# Designing a minibinder for octopus replication protein A

The target is the 14 kDa subunit of octopus replication protein A.

Target sequence: MSTLKQVISRINGSMMPKFQGRKACLLGIAEGVDSSGLSFQLKTCDNVNVKVYLTEPLNEYVGGLTEVFGEVSSNTSINCHDYVLFTKEQTDSFDMEMYNTAVEMISKYPEKYLVGVRNVK

Starting binder: EDILDMTEEEVEELVKYLKEKYGPDGAVKIILKIFGKSSSKKSKKKIKKFMKKLFKVILEELGEELSPEIANLFFDAFLYFLIPER

This is the structural model for those sequences.
Amino acid sequence: MSTLKQVISRINGSMMPKFQGRKACLLGIAEGVDSSGLSFQLKTCDNVNVKVYLTEPLNEYVGGLTEVFGEVSSNTSINCHDYVLFTKEQTDSFDMEMYNTAVEMISKYPEKYLVGVRNVK
Amino acid sequence: EDILDMTEEEVEELVKYLKEKYGPDGAVKIILKIFGKSSSKKSKKKIKKFMKKLFKVILEELGEELSPEIANLFFDAFLYFLIPER
């Protein structure tokens, strides 16, 4: 299968049950890398702790505002395809509450609001 | 006189006026056009502050009445300014 999705939905932690087996984007604060470097914890924009599984061990520090693209594997886990790390300055200035408000409002009206990440990498 | 300097109450009054005169989709199109002209030479901080006010007002006054096309246009613009550049 070579089909690429043009838009990946931005979700929060509460939406993960509805997205099991589907690709999604989670934004949150990365915390706690496990000893293997093959997973880390992400506190989502609605304060849900989600375990992020990687295919290769991390070779860089992971902390602060982080965007995770992957496939939701459970109510509280995602298999990461790609991630974006932000600086401390970007993390400190980011309005997480406003981001979560936007995500929740978009999710209420999926037929009206077709918004997400437009590119696929 | 600059849209970026409007208070939240002034933005709300503008949105209600444009909604009555041009409908929900028309109001958003007009506001985004005015915003685009006003924002071309302004600081990102000032733009971001205005976008937060505008987002709140548009959701409260127009949110369920917008067409999918216009809603997507507005939310794409909002997320562009909210999420840090990487």

All structures and binding changes here are computed predictions, not measurements.

## Helix 4 and the loops around it

Binder N72 touches target Y113, L114 and V115, and I83 touches target F86 and Y99; L66 and P68 have no steady contacts. Is L66Y/P68E/N72W/I83Y predicted to bind more strongly than the starting design? No, more weakly. No reliable pose emerges, and the bulky aromatics may simply not fit. The start remains the incumbent.

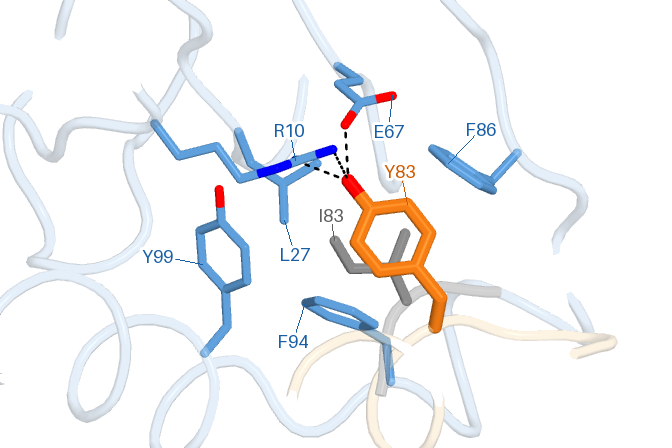
I83Y near target F86 and Y99, with the old side chain gray, the new one orange and target residues blue. Only one of the repeated predictions is pictured each time, with dashes for its possible hydrogen bonds; the text counts only contacts that most of the models share.

Binder F75 packs against target I106 and V115, E85's backbone hydrogen-bonds to target Q90, and K56 and P68 lack steady contacts. Would K56I/P68A/F75W/E85Y make the modelled complex more or less stable? Far more stable, and this candidate becomes the incumbent. W75 spans target A102, I106 and Y113, while Y85 hydrogen-bonds to target R10 and E67 and rests against F86. I56 and A68 make only light contact. The aromatics plausibly supply the gain, though neither is tested alone.

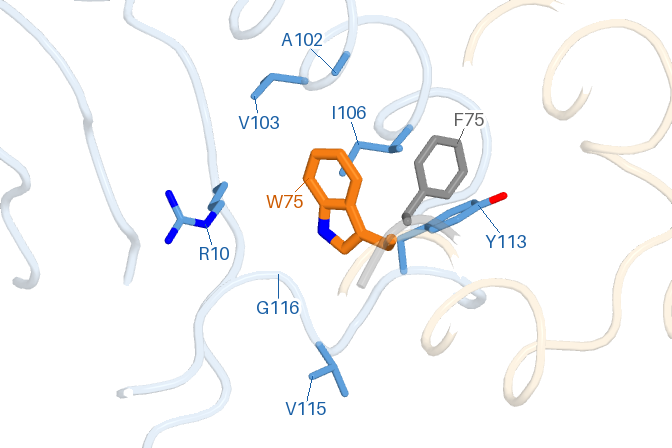
F75W among target A102, I106 and Y113.

Binder G63 brushes target Y109, K112 and Y113, L82 packs against target F94 and Y99, and R86's backbone bonds to target Q90. With G63M/L82F/R86H, does predicted binding drop? Yes, steeply. M63 gains packing, but F82 trades its aromatic neighbours for target M98, and H86 only grazes Q90. Those losses may outweigh the gain.

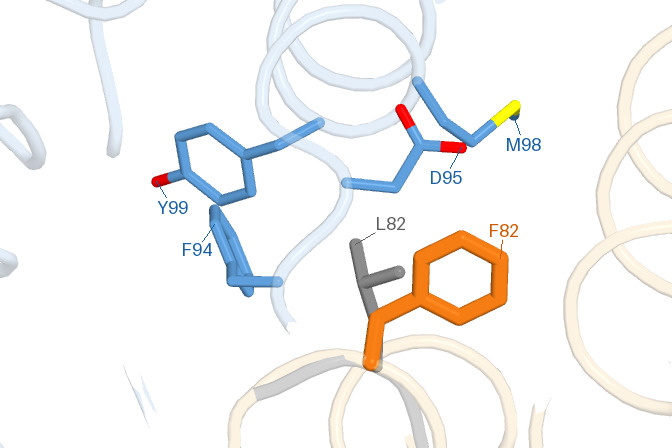
L82F beside target F94, M98 and Y99.

## Helix 3 and its neighbours

Binder L59 touches target M105 and Y109. Is predicted binding impaired by L59M? Not at all; it is enhanced, and the change is kept. M59 holds both contacts and adds target I106 and Y113. Its longer, flexible side chain probably reaches further into this hydrophobic patch.

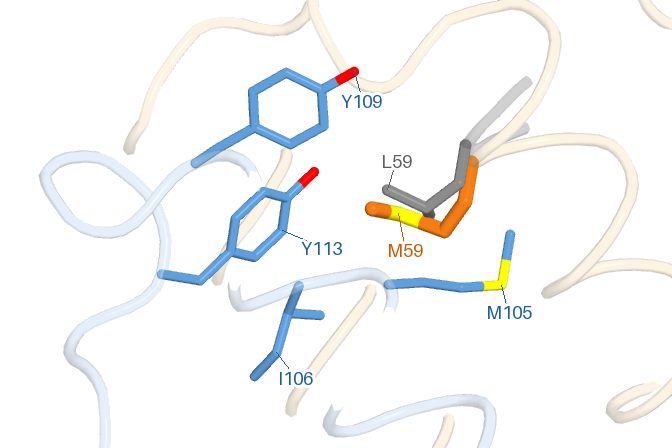
L59M against target M105, I106, Y109 and Y113.

Binder M59 occupies that patch, A71 touches target K112 and Y113, N72 bonds to the backbone of target K112 and V115, and R86 grazes target T87 and Q90. Would M59K/A71E/N72R/R86Y give a stronger or weaker predicted binder? Much weaker, with no dependable pose. Burying new charges at closely packed positions is a likely cost.

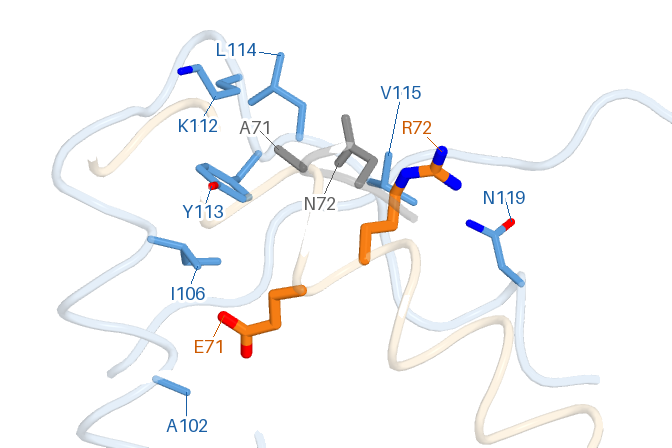
N72R and A71E near target K112, Y113 and V115, with the variant laid onto the earlier pose.

Beside the well-packed M59, binder E60 skims target M105, and S67 has no steady partner. Is M59V/E60R/S67A a stronger predicted binder than the incumbent? No, far weaker. V59 only grazes target Y109, R60 and A67 make no lasting contact, and two binder hydrogen bonds to target K112 disappear. Valine looks too short for the patch.

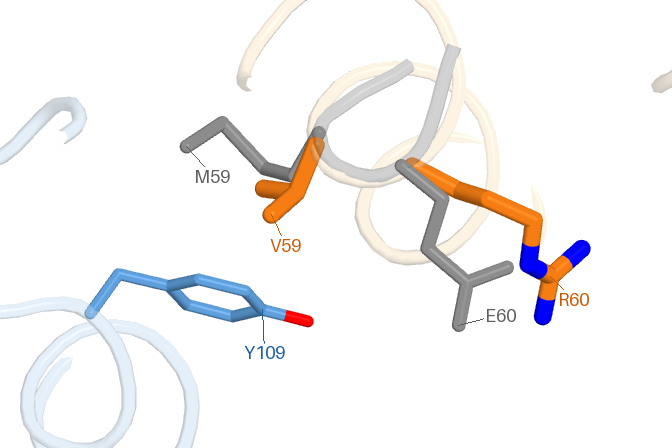
M59V and E60R near target Y109, with the old binder laid onto the new pose.

Binder F55 covers target M98, A102, M105 and I106. Binder G63's backbone bonds to target K112, L79 touches R10, and L82 touches F94 and Y99. Would F55Y/G63L/L79F/L82I leave the modelled complex more or less stable? Much less stable. F79 gains neighbours, but Y55 loses target M105 and I106, L63 loses the hydrogen bond, and I82 barely reaches F94. Binder I56 and M59 also shed contacts, suggesting that helix 3 sits less snugly.

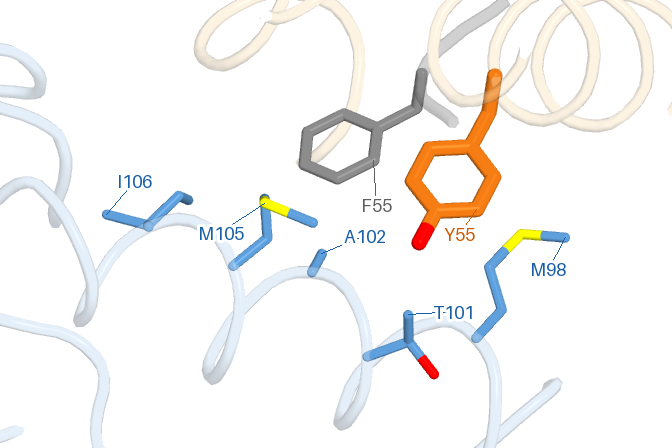
F55Y near target M98, A102, M105 and I106.

Take G63A/L79F/R86P, where binder G63 bonds to target K112, L79 touches R10 and R86 skims T87 and Q90. Does computed binding fall? Yes, sharply. A63 bonds to target Y113 instead, P86 grazes Q90, and F79 again adds Y99, A102 and I106. Binder I56 and M59 lose the same contacts as before, so either bulk at 79 or a side chain at 63 may be displacing helix 3.

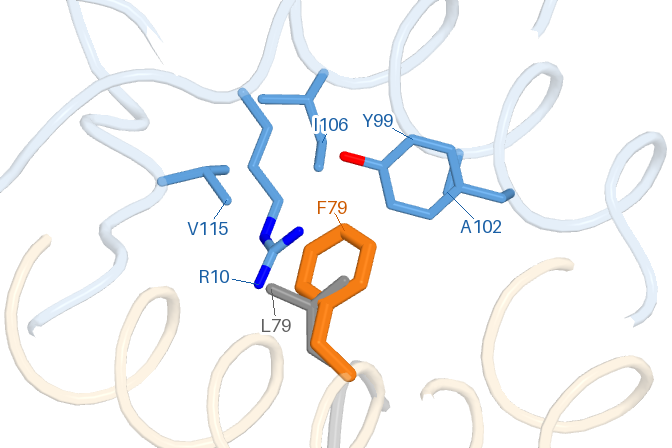
L79F among target R10, Y99, A102 and I106.

## Across the hydrophobic face

Binder W75 touches target R10, A102, I106 and Y113, and A71 touches K112 and Y113. Binder P84 nestles among target L65, F86, Q90 and F94, while S67 has no steady contact. Does S67Y/A71I/W75L/P84V impair predicted binding? Yes, severely, and no trustworthy pose remains. Leucine probably cannot cover the tryptophan's surface, though the other changes may contribute.

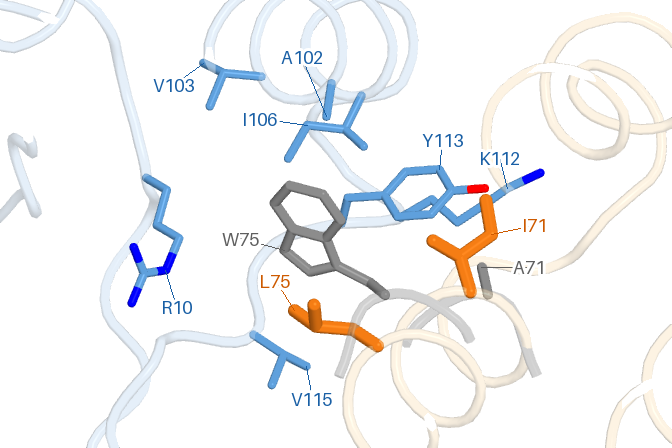
W75L and A71I near target I106, K112 and Y113, with the variant laid onto the earlier pose.

Binder I83 packs against target L27 and F86, G63 bonds to target K112, and Y80 lacks a steady partner. Would G63K/Y80W/I83A be a stronger or weaker binder in the model? Far weaker, and its placement is uncertain. Alanine may leave a gap at 83, and lysine may crowd 63.

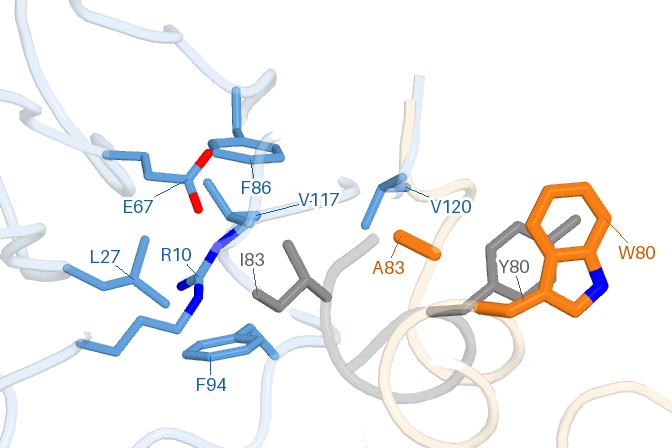
I83A and Y80W near target L27 and F86, with the variant laid onto the earlier pose.

Binder I56 touches target M98 and M105, L66's backbone bonds to target K112, L79 touches R10, and I83 touches L27 and F86. Is I56V/L66H/L79I/I83M expected to bind more tightly than the incumbent? No, much less tightly. Three changes are conservative, so shape may matter as well as hydrophobicity, but without a reliable pose the cause is unclear.

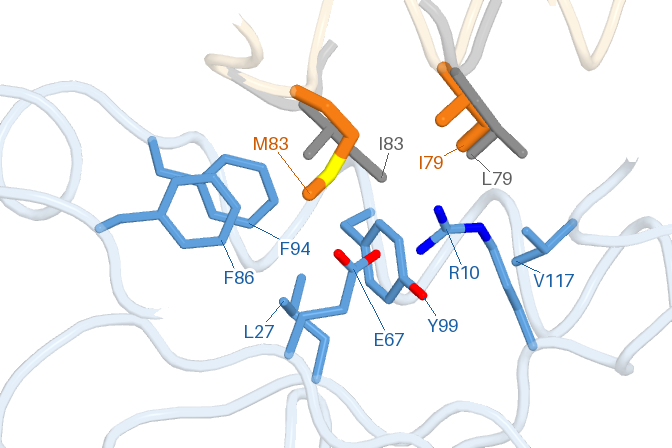
I83M and L79I near target R10, L27 and F86.

Binder F55 lies over target M98, A102, M105 and I106, A71 meets K112 and Y113, and P84 sits by L65, F86, Q90 and F94. Would F55M/A71Y/P84A raise or lower the complex's predicted stability? Lower it greatly. The pose shifts: Y71 bonds to target I106's backbone, but M55 loses M98 and I106, and A84 has no steady contact. Binder K52's salt bridge to target D95 also breaks. The new contacts apparently cannot replace the old fit.

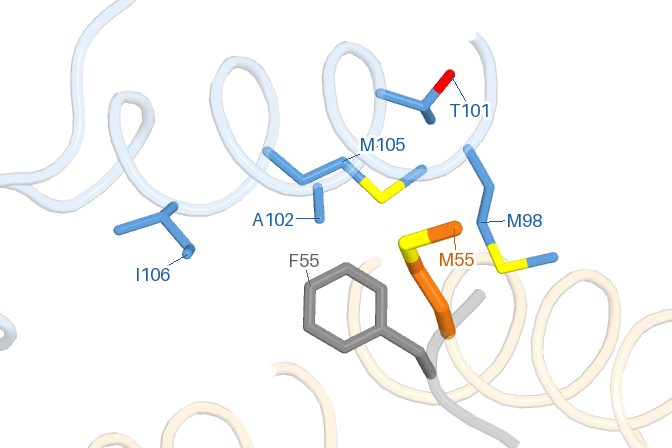
F55M beside target T101, A102 and M105.

Binder E60 grazes target M105, G63 and E64 bond through their backbones to target K112, E64 also touches Y109, and L82 meets F94 and Y99. With E60D/G63A/E64L/L82N, does predicted binding drop? Yes, heavily, leaving no credible pose. Polar asparagine seems ill suited to the aromatic pair, and losing glycine may add to the cost.

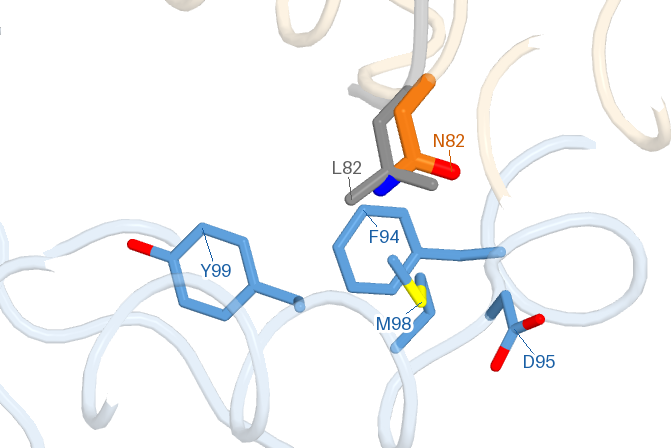
L82N near target F94 and Y99.

## The rim and the terminal loop

Binder E60 only brushes target M105. Is predicted binding impaired by E60K alone? No, it is preserved, and the incumbent stays. K60 has no steady contact. Tolerance of a charge reversal here points to M59V as the likelier cause of the M59V/E60R/S67A loss.

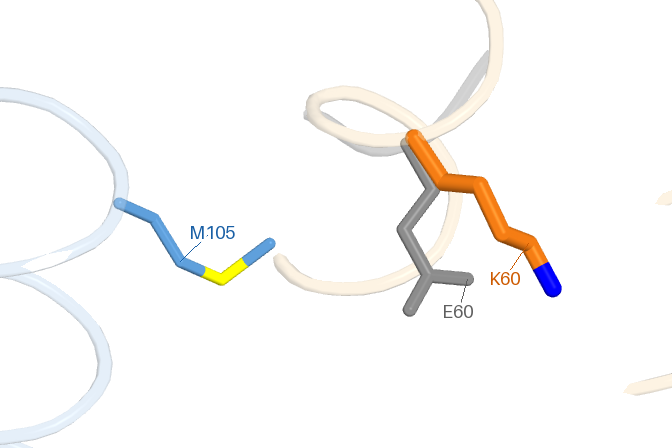
E60K near target M105.

Binder P84 packs against target L65, F86, Q90 and F94, and its backbone bonds to Q90. Would P84A alone make a stronger or weaker predicted binder? Far weaker. A84 just grazes Q90, binder Y85 loses its bond to target R10, and even binder N72 and W75 lose contacts. The proline ring probably both fills a pocket and holds the loop in shape.

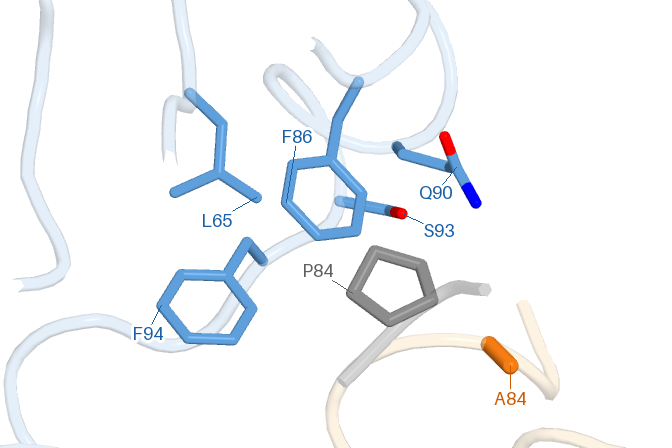
P84A among target L65, F86, Q90 and F94.

Binder I34, in helix 2, has no steady target contact. Is I34K a stronger predicted binder than the incumbent? No, about equivalent, and it is not kept. K34 also stays clear of the target, which probably explains the indifference.

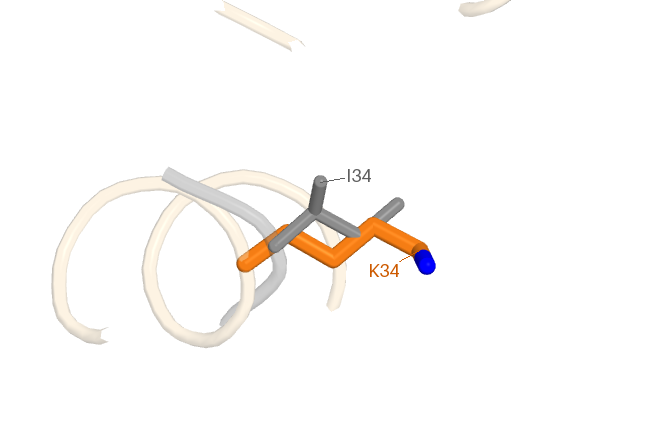
I34K, with no target residue close enough to draw.

Binder E65 skims target K112, while G36 and F74 have no steady contacts. Would G36S/E65D/F74L make the modelled complex more or less stable? More stable, and it becomes the incumbent. The changed residues interact much as before. Binder E64 gains a backbone bond to target Y109, while F55 and I56 lose some packing. These contacts do not clearly explain the gain.

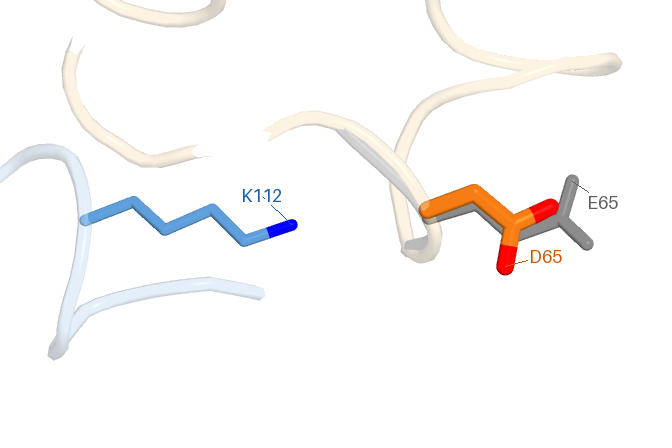
E65D beside target K112.

## What the target wants

The best design carries G36S/K56I/L59M/E65D/P68A/F74L/F75W/E85Y and is predicted to bind far better than the start.

Final binder: EDILDMTEEEVEELVKYLKEKYGPDGAVKIILKIFSKSSSKKSKKKIKKFMKKLFIVIMEELGEDLSAEIANLLWDAFLYFLIPYR

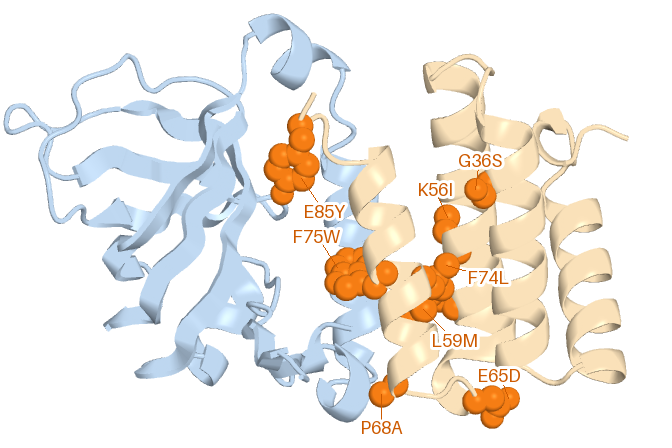
The final complex, with the target pale blue, the binder pale orange and changed side chains as orange spheres.

The predictions favor hydrophobic coverage of the target helix bearing M98, A102, M105 and I106, using binder F55, I56, M59, W75 and F78, with L82 against target F94 and Y99. In the terminal loop they favor I83, P84 and a tyrosine at 85 that reaches target R10 and E67. Methionine at 59 and proline at 84 have the clearest support, from single changes.

Polar contacts border this core. Binder G63, E64, L66 and N72 hydrogen-bond to target K112, and binder K52 and D76 form salt bridges with target D95 and R118.

The predictions tolerate lysine at binder positions 34 and 60 but disfavor alanine at 84. On the weaker evidence of combined changes, they also disfavor replacing G63, enlarging A71, shortening or charging M59, shrinking W75, and altering F55, L79, L82 or I83.